A tryptophan just past the end of a helix is the landmark of this site on an ArsR/SmtB family transcription factor from Anaerolinea. The binder is an antibody Fv. The structures are models, and every gain, loss or tie described here is estimated by computation rather than measured.

Target sequence: MELNLSSTRDIADLARFLQMIGNPLRLEILFCLLEQPCCVCELSSKLNHRQPCISQHLMRLRQAGLVNAKREGWKKYYFIPSPGVKKYLLCLQENWQGGLFNFLEHEKNA

Starting design: VH: QVQLVQSGAEMKKPGASVKVSCKASGYTFTNHYIHWVRQAPGQGLEWMGWINPKKGETNYAQKFQDWVTMTRDTSINTAYMELRLRSDDTAVYYCARGFLFTSVGAASDWGQGTLVTVSS VL: DIQMTQSPSFLSASVGDRVTITCRASQGVEFLLAWYQQKPGKAPKLLIYAADILRRGVPSRFGGSGSGTEFTLTISSLQPEDFATYYCQQNSGKGRTFGPGTKVEIK

Co-folded model of the target and the binder:
């Protein structure tokens, strides 16, 4: 998977990406944007968080290169610009339920 | 282990309704959309719609908008598909689980299917 | 709803052959396309999602490619157990439409 940092790809960049998505609200925002571009008001309504909170997390995601914004009329719509990031999120969503934490459960019971 | 166990086969007449159940186990039921897909004998797969068990919201294929109702009971981890039957609705009806927290992921786990036969 | 087509509808091939199945969408779906295998009397099995990602446990001879409106499933070396019908499905926010299927028979 190539993230907007392909020319500087290293362990520190990977760690930064993981830290960025390792926040519950930022992860929920990314999942919403995976389905379609959204404005702050739509995210606020969908995720039941106030707009300033949503905006603050969107700014952090934008600074990290994980989302971008496009104006359409009076509204600013956020989206995930990288197909690779989108595919990674889908991969995470597919593998979560069958693998990672079930492995931890099996280790505990064994 | 993810399992989707569906109710048994049904014989119905045109104009009746059928309600197929899909009991989920092995995962957090409210975290995954449930899709319903049917397959007439000798025919291909036909997507009917999805339900998000967390809030109960649904999305139906245009063909089924006025004929299908998808519901769930989160207390028993069960999704339901109810269809008002016409003579050409004989099919195997499947429930299938989507990816975590998304409606755009594929259907990763499938029930065994429920044959609904409509005869006049 | 987005219409999906597949070609060919039917093919017959020998063990070891490379098989290619094509799927087309009436509108762009980016990479939101899945491939399923279905054997008679069984529920479909997910092989590939996001156009080209193999699901865990699927043999590496299966591969997917494409984006937008045209997609392919390739089986690099056909095996006897690959006799099945293959379906594509678009998973965009515009429904979840299946293609009509491609039946693969092993000679």
């Amino acid at each position: 998977m190539e993230l907007n940092l392909s020319s500087t790809r290293d362990i520190a960049d990977l760690a930064r990406f993981l830290q960025m998505i390792g926040n519950p609200l930022r992860l929920e925002i990314l999942f919403c944007l995976l389905e379609q571009p959204c404005c702050v008001c739509e995210l606020s309504s969908k995720l039941n968080h106030r707009q300033p909170c949503i905006s603050q997390h969107l700014m952090r995601l934008r600074q990290a290169g994980l989302v971008n914004a496009k104006r359409e009329g009076w509204k600013k719509y956020y989206f995930i610009p990288s197909p690779g990031v989108k595919k990674y999120l889908l991969c995470l969503q597919e593998n979560w339920q069958g693998g990672l934490f079930n492995f931890l459960e099996h280790e505990k019971n064994a | 282990q993810v399992q989707l166990v569906q109710s048994g086969a049904e014989m119905k007449k045109p104009g009746a309704s059928v309600k197929v159940s899909c009991k989920a186990s092995g995962y957090t039921f409210t975290n995954h959309y449930i899709h319903w897909v049917r397959q007439a004998p000798g025919q291909g797969l036909e997507w009917m719609g999805w339900i998000n068990p967390k809030k109960g919201e649904t999305n139906y294929a245009q063909k089924f908008q006025d004929w299908v109702t998808m519901t769930r009971d989160t207390s028993i981890n069960t999704a339901y598909m109810e269809l008002r039957l016409r003579s050409d609705d004989t099919a195997v009806y499947y429930c299938a689980r989507g990816f975590l927290f998304t409606s755009v992921g594929a259907a990763s786990d499938w029930g065994q299917g429920t044959l609904v036969t409509v005869s006049s | 709803d987005i219409q999906m087509t597949q070609s060919p509808s039917f093919l017959s091939a020998s063990v070891g052959d490379r098989v290619t199945i094509t799927c087309r969408a009436s509108q762009g779906v980016e990479f939101l396309l899945a491939w399923y295998q279905q054997k008679p009397g069984k529920a479909p099995k997910l092989l590939i999602y996001a156009a080209d990602i193999l699901r865990r446990g699927v043999p590496s001879r299966f591969g997917g490619s494409g984006s937008g409106t045209e997609f392919t499933l390739t089986i690099s070396s056909l095996q006897p157990e690959d006799f099945a019908t293959y379906y594509c499905q678009q998973n965009s926010g515009k429904g979840r439409t299946f293609g009509p299927g491609t039946k693969v028979e092993i000679k």

H: and L: mark heavy- and light-chain residues, and target residues have no prefix. Numbering is sequential along each chain. The tryptophan, W96, follows a helix bearing K86, K87, L90, C91, Q93 and E94, while another helix supplies F31, L34 and E35. Each mutant is built on, and compared with, the working design, the best so far.

## Mutant 1: H:100, H:101, L:49

In H:L100->I + H:F101->M + L:Y49->L, the CDR-H3 leucine being replaced hydrogen-bonds to Q93 through its backbone and rests on W96. The phenylalanine lies against F31, and the framework tyrosine covers L90, C91 and E94.

The mutant ranks far lower. No reliable pose emerges, so the cause is uncertain, though losing both aromatic rings may matter.

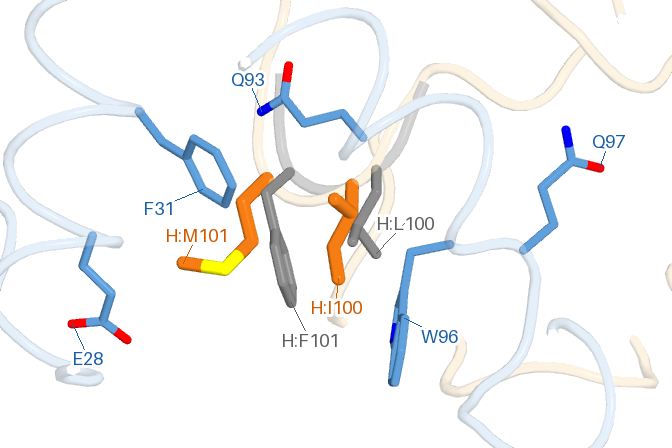
H:L100->I + H:F101->M near F31, Q93 and W96, with old side chains gray, new ones orange and target residues blue. The close-ups each come from a single predicted structure, whose polar contacts are dashed; the discussion ignores those that don't recur across predictions.

## Mutant 2: H:102, L:30, L:55

H:T102->V + L:E30->A + L:R55->L replaces a hydrogen-bond partner of E35 and the salt-bridge partners of K86 and E94, respectively.

It underperforms heavily in silico, and its placement is unresolved. Nonpolar side chains would plausibly leave those target charges unpaired.

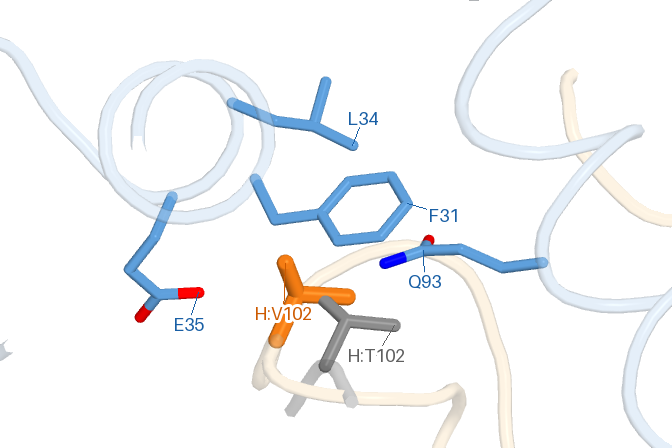
H:T102->V beside F31, E35 and Q93.

## Mutant 3: H:102, L:56

H:T102->D + L:R56->Y changes the threonine between E35 and Q93, and an arginine that grazes N95.

The pair ranks far lower. The tyrosine also only grazes N95. The aspartate still meets Q93, but its bond to E35 is gone, as is the backbone bond from H:S103. Repulsion between carboxylates is a likely contributor.

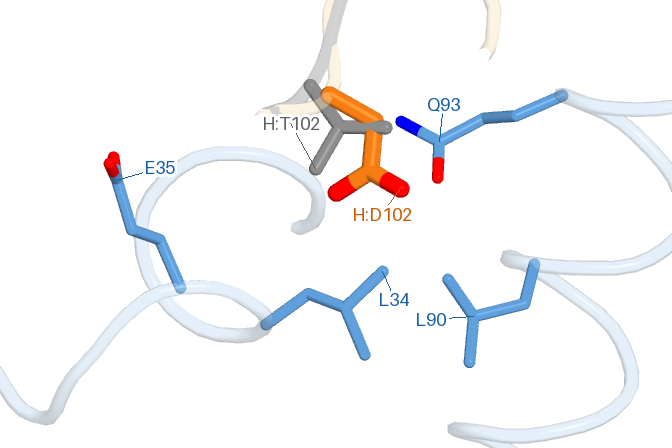
H:T102->D beside E35 and Q93.

## Mutant 4: H:101, L:49, L:53

H:F101->L + L:Y49->W + L:I53->W alters the side chains lying on F31, on the L90/C91/E94 patch and on K87, respectively.

The result ranks far lower, without a dependable model of the complex. Two tryptophans may be too bulky against this helix.

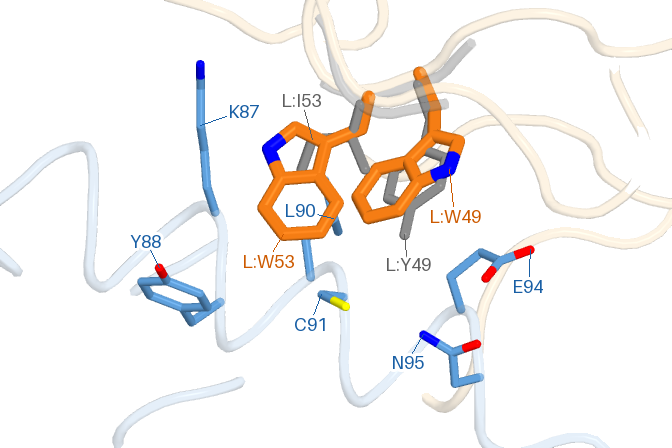
L:Y49->W + L:I53->W along K87, L90, C91 and E94.

## Mutant 5: H:97, L:32, L:49

H:R97->G + L:L32->M + L:Y49->H combines residues that brush Q97 and L90 with the framework tyrosine.

This mutant underperforms in silico. Methionine packs against L90, but histidine holds only C91 and E94, and glycine makes no lasting contact. H:L100 loses its packing on Q93 and W96, perhaps because the glycine loosens the base of CDR-H3.

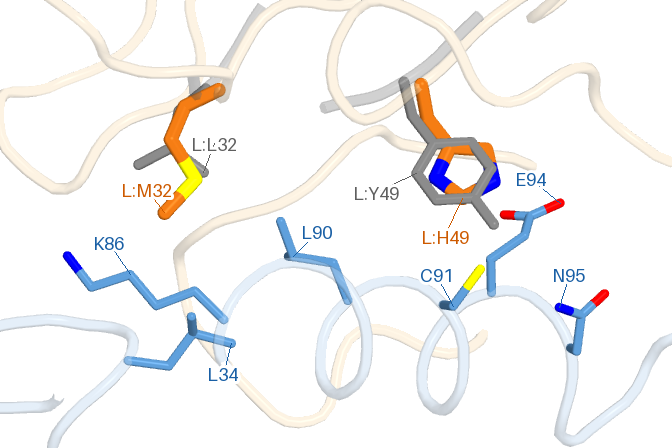
L:Y49->H + L:L32->M around L90, C91 and E94.

## Mutant 6: H:100, L:55, L:96

H:L100->A + L:R55->H + L:R96->K changes the leucine on Q93 and W96, the arginine paired with E94, and an arginine with no steady contact.

It ranks about level, so the working design stays. Alanine preserves the leucine's contacts, H:F101 reaches W96, and histidine hydrogen-bonds to E94; lysine remains unengaged. Position H:100 seems to work largely through its backbone.

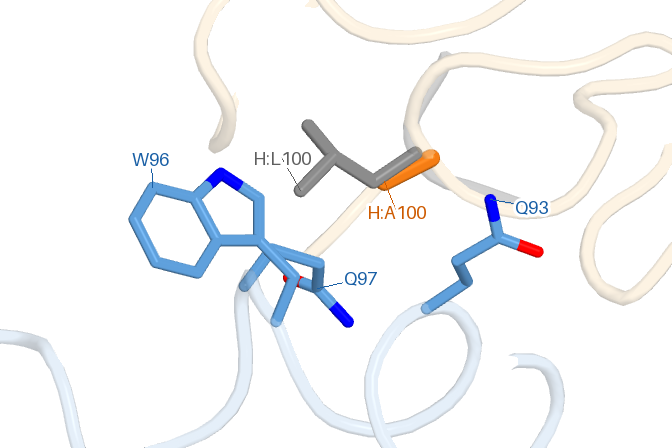
H:L100->A beside Q93, W96 and Q97.

## Mutant 7: L:32, L:91, L:92

L:L32->Y + L:N91->F + L:S92->Y puts rings at one position that skims L90 and two that have no regular contact.

The mutant outperforms in silico, and all three changes carry forward. L:Y32, L:F91 and H:V104 now pack around L90, and L:Y32 hydrogen-bonds to the L34 backbone, while L:Y92 stays clear. H:T102 switches its hydrogen bond from E35 to Q93. Fuller burial of the hydrophobic L90 probably explains the gain.

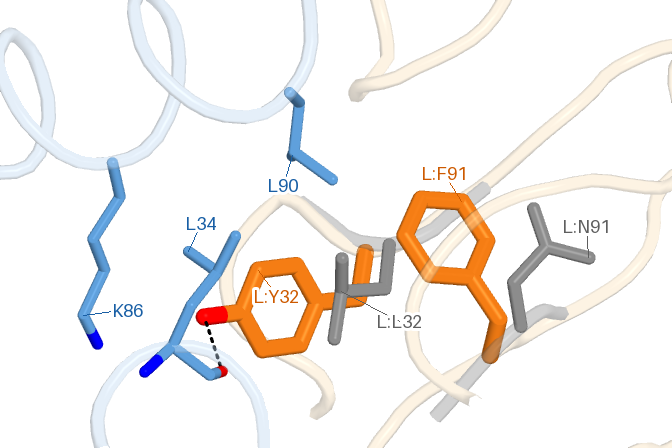
L:L32->Y + L:N91->F near L34, K86 and L90.

## Mutant 8: L:49, L:56, L:93

L:Y49->T + L:R56->K + L:G93->P replaces the tyrosine over L90, C91 and E94, now also bonded to N95, plus residues that skim the W96 loop and E35.

It ranks far below the working design. Lysine meets G98 and proline meets E35 and Q36, but threonine loses the target, and H:L100 no longer packs against Q93 or W96. Peripheral contacts apparently cannot replace central ones.

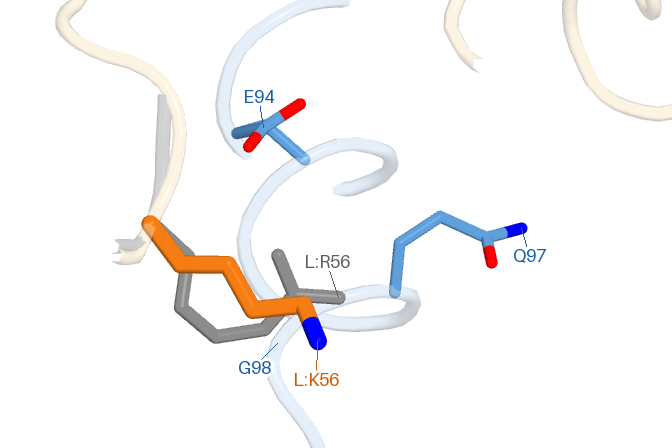
L:R56->K near E94, Q97 and G98, with the old binder laid onto the new pose.

## Mutant 9: H:100, L:55

H:L100->A + L:R55->H revisits the leucine on Q93 and W96 and the salt bridge to E94.

The ranking is essentially unchanged, and neither change is kept. Alanine retains a backbone bond to Q93 and still touches W96. Histidine hydrogen-bonds to E94 while L:R56 takes over the salt bridge, which may compensate.

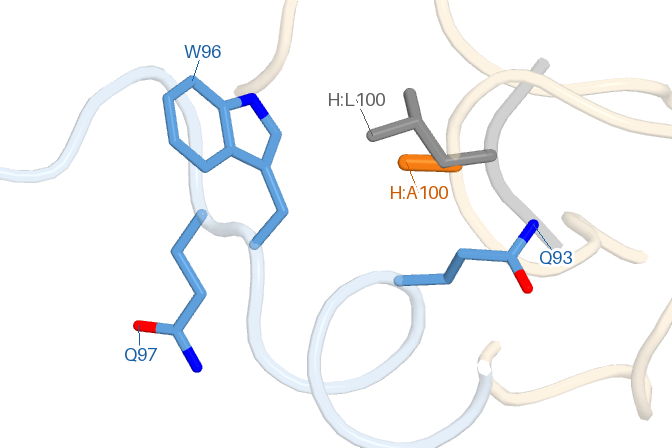
H:L100->A against Q93 and W96.

## Mutant 10: H:101, L:32, L:52

H:F101->D + L:Y32->F + L:D52->T changes the ring on F31, the tyrosine bonded to the L34 backbone, and the aspartate paired with K87.

In silico it underperforms by a wide margin. Phenylalanine packs on L34 and L90 but lacks the bonding hydroxyl, threonine hardly reaches K87, and aspartate sets a charge against the nonpolar F31. Each could be costly.

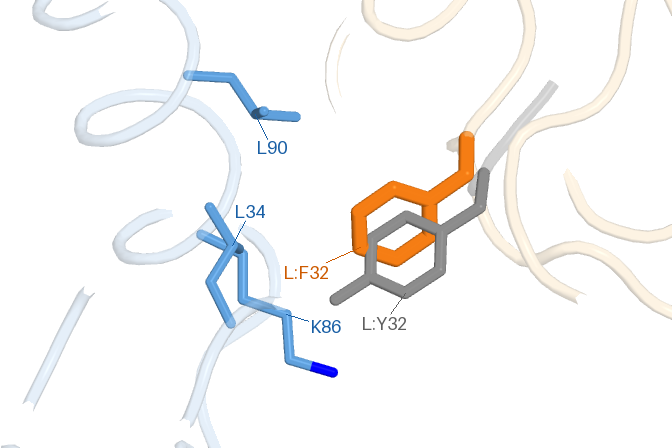
L:Y32->F beside L34, K86 and L90.

## Mutant 11: H:99, H:100

H:F99->Y + H:L100->F enlarges neighbors that lie on L90, Q93 and E94, and on Q93 and W96.

The mutant ranks lower. Tyrosine adds a bond to E94 and phenylalanine reaches F31, yet H:V104 and L:Y49 both slip off L90. The added bulk may displace the packing there.

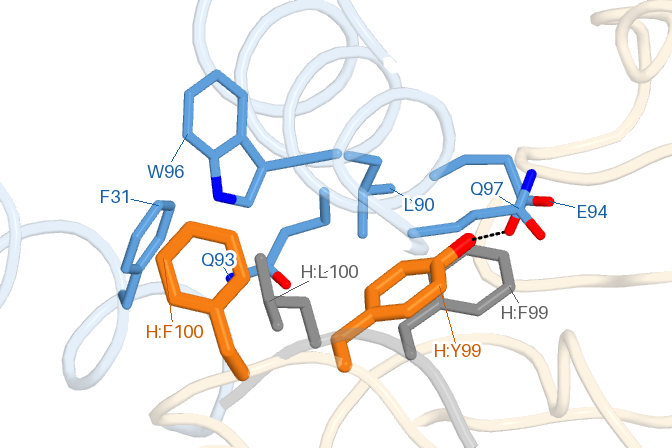
H:F99->Y + H:L100->F among F31, L90, Q93, E94 and W96.

## Mutant 12: L:52, L:55

L:D52->E + L:R55->Q alters the salt-bridge partners of K87 and E94.

This pair underperforms in silico. Glutamate still pairs with K87, whereas glutamine offers E94 a neutral hydrogen bond. Unlike in mutant 9, no replacement salt bridge appears, which may account for the drop, although the longer acid could also contribute.

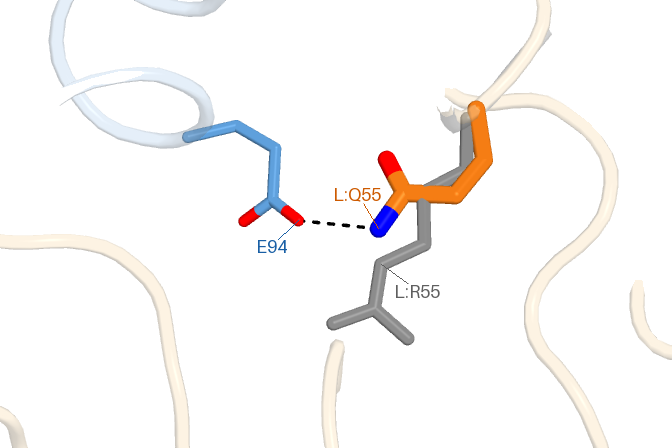
L:R55->Q facing E94.

## Mutant 13: H:104, L:31, L:56

H:V104->N + L:F31->D + L:R56->Y replaces the valine on L34, E35 and L90, the ring spanning P83, K86, K87 and L90, and the arginine skimming the W96 loop.

It ranks lower. Asparagine bonds to the L34 backbone, aspartate pairs with K87, and tyrosine only brushes N95. Neither H:104 nor L:31 now touches L90, and L:Y49 leaves it too, so the new polar bonds seem a poor trade.

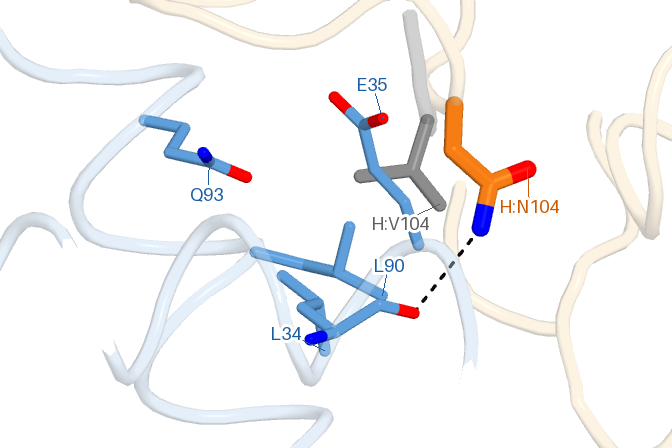
H:V104->N near L34, E35 and L90.

## Mutant 14: H:55, L:49, L:50

H:K55->Q + L:Y49->L + L:A50->M changes a lysine bonded to the K46 backbone, the framework tyrosine on L90, C91 and E94, and an alanine just reaching K87 and L90.

The combination ranks far lower. Glutamine disengages, leucine keeps only E94, and methionine spreads over K87, L90 and C91. Aliphatic packing may be an inadequate substitute for the tyrosine.

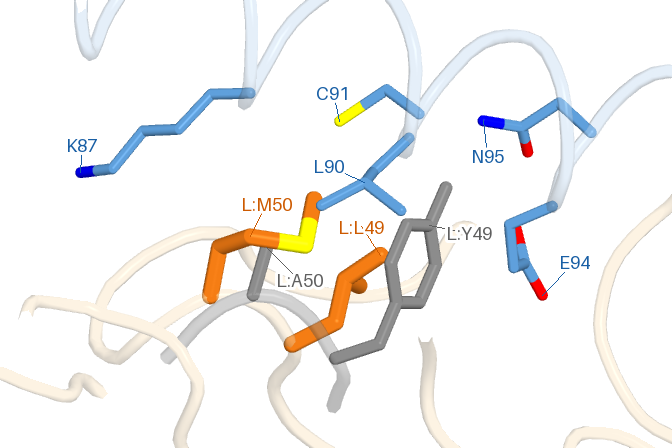
L:Y49->L + L:A50->M along K87, L90, C91 and E94.

## Mutant 15: L:30, L:31

L:E30->D + L:F31->I shrinks the acid paired with K86 and the ring spanning P83, K86, K87 and L90.

The mutant ranks higher and becomes the working design. Aspartate keeps the salt bridge, isoleucine touches only K87, and L:Y32 gains packing on L34. Smaller side chains may let CDR-L1 settle better, but the contacts do not clearly explain the gain.

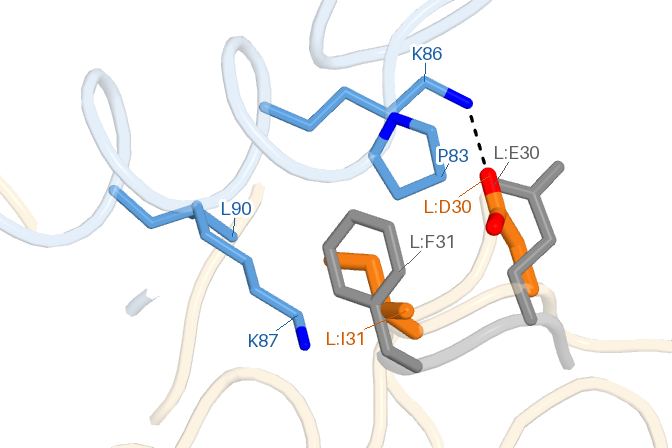
L:F31->I + L:E30->D beside P83, K86, K87 and L90.

## Mutant 16: H:104, L:50, L:55

H:V104->N + L:A50->Y + L:R55->A replaces the valine on L34, E35 and L90, the alanine near K87 and L90, and the arginine paired with E94.

It underperforms severely in silico and yields no trustworthy pose. Lost nonpolar packing, crowding and an unpaired E94 are all possible causes.

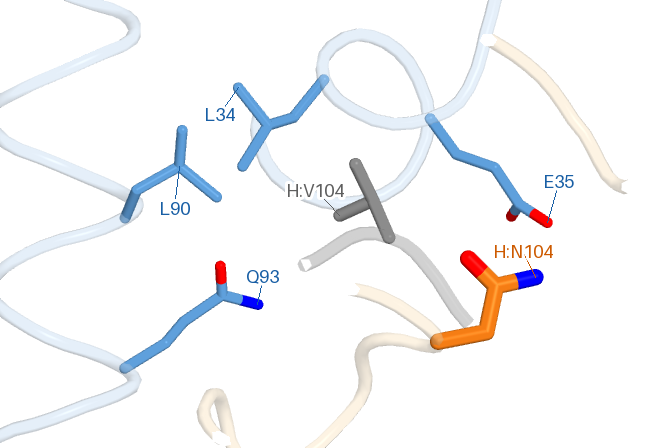
H:V104->N near L34, E35 and L90, with the mutant laid onto the earlier design's pose.

## Mutant 17: H:27, H:102, L:91

H:Y27->Q + H:T102->V + L:F91->H changes a tyrosine with no steady contact, the threonine touching F31 and bonded to Q93, and a ring on L90.

The mutant ranks lower. Glutamine grazes E105, and valine packs on F31, E35 and Q93 without a hydrogen bond. Histidine and H:V104 both lose L90. The missing hydroxyl and thinner cover of L90 probably both count.

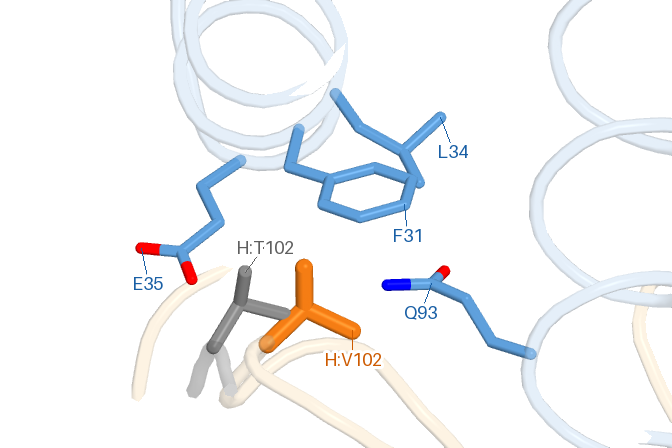
H:T102->V among F31, E35 and Q93.

## Mutant 18: H:100, H:103, H:106

H:L100->A + H:S103->Y + H:A106->G alters the leucine on Q93 and W96, a serine bonded to E35, and an alanine without lasting contact.

It outperforms the working design in silico and is kept. Tyrosine lies on E35, binds it through the backbone and hydrogen-bonds to Q36. H:A100 restores the backbone-to-backbone bond with Q93, and H:F101 reaches W96, though H:V104 leaves L90. Mutants 6 and 9 tied with H:L100->A, so the tyrosine is a plausible contributor, but it is never tested apart from the alanine and the non-contacting glycine.

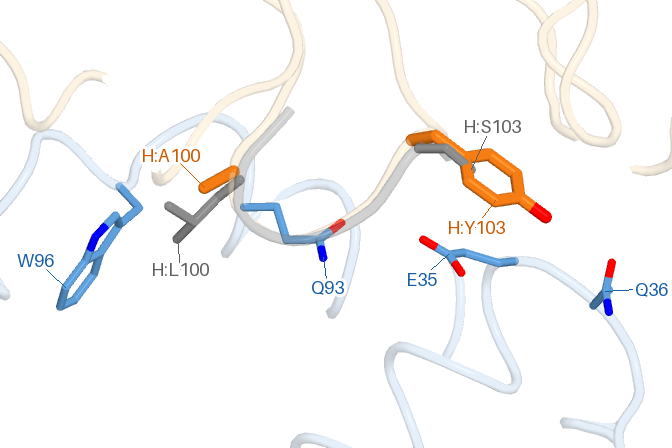
H:L100->A + H:S103->Y beside E35, Q36, Q93 and W96.

## The resulting design

The best design overall combines mutants 7, 15 and 18. It ranks far higher than the start, with a confidently predicted interface.

Final design: VH: QVQLVQSGAEMKKPGASVKVSCKASGYTFTNHYIHWVRQAPGQGLEWMGWINPKKGETNYAQKFQDWVTMTRDTSINTAYMELRLRSDDTAVYYCARGFAFTYVGGASDWGQGTLVTVSS VL: DIQMTQSPSFLSASVGDRVTITCRASQGVDIYLAWYQQKPGKAPKLLIYAADILRRGVPSRFGGSGSGTEFTLTISSLQPEDFATYYCQQFYGKGRTFGPGTKVEIK

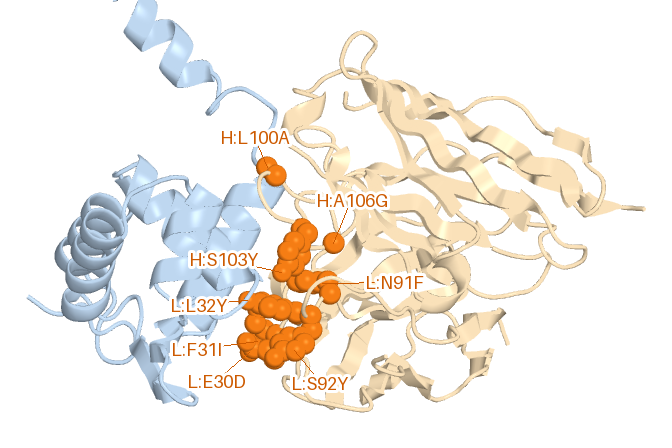
The final complex, with the target pale blue, the binder pale orange and side chains that differ from the start as orange spheres.

## What the target asks of a binder

Changes always come in groups, so preferences at single positions are inferences. The predictions favor aromatic cover of L90 by H:F99, L:Y32, L:Y49 and L:F91, with the L:Y32 hydroxyl reaching the L34 backbone. Every mutant replacing L:Y49 ranks lower.

Along CDR-H3, they favor a backbone bond to Q93 from H:100, where alanine suffices, and phenylalanine at H:101 against F31 and W96. Threonine suits H:102, tyrosine at H:103 spans E35 and Q36, and a small hydrophobe at H:104 fits L34.

The charged rim is best matched by aspartates at L:30 and L:52 for K86 and K87, and arginine at L:55 for E94, where histidine appears tolerated. Isoleucines at L:31 and L:53 lie along K87.

The predictions disfavor acids facing F31 or E35, extra bulk at H:99 and H:100 together, nonpolar residues at L:55, and polar contacts gained at the cost of uncovering L90.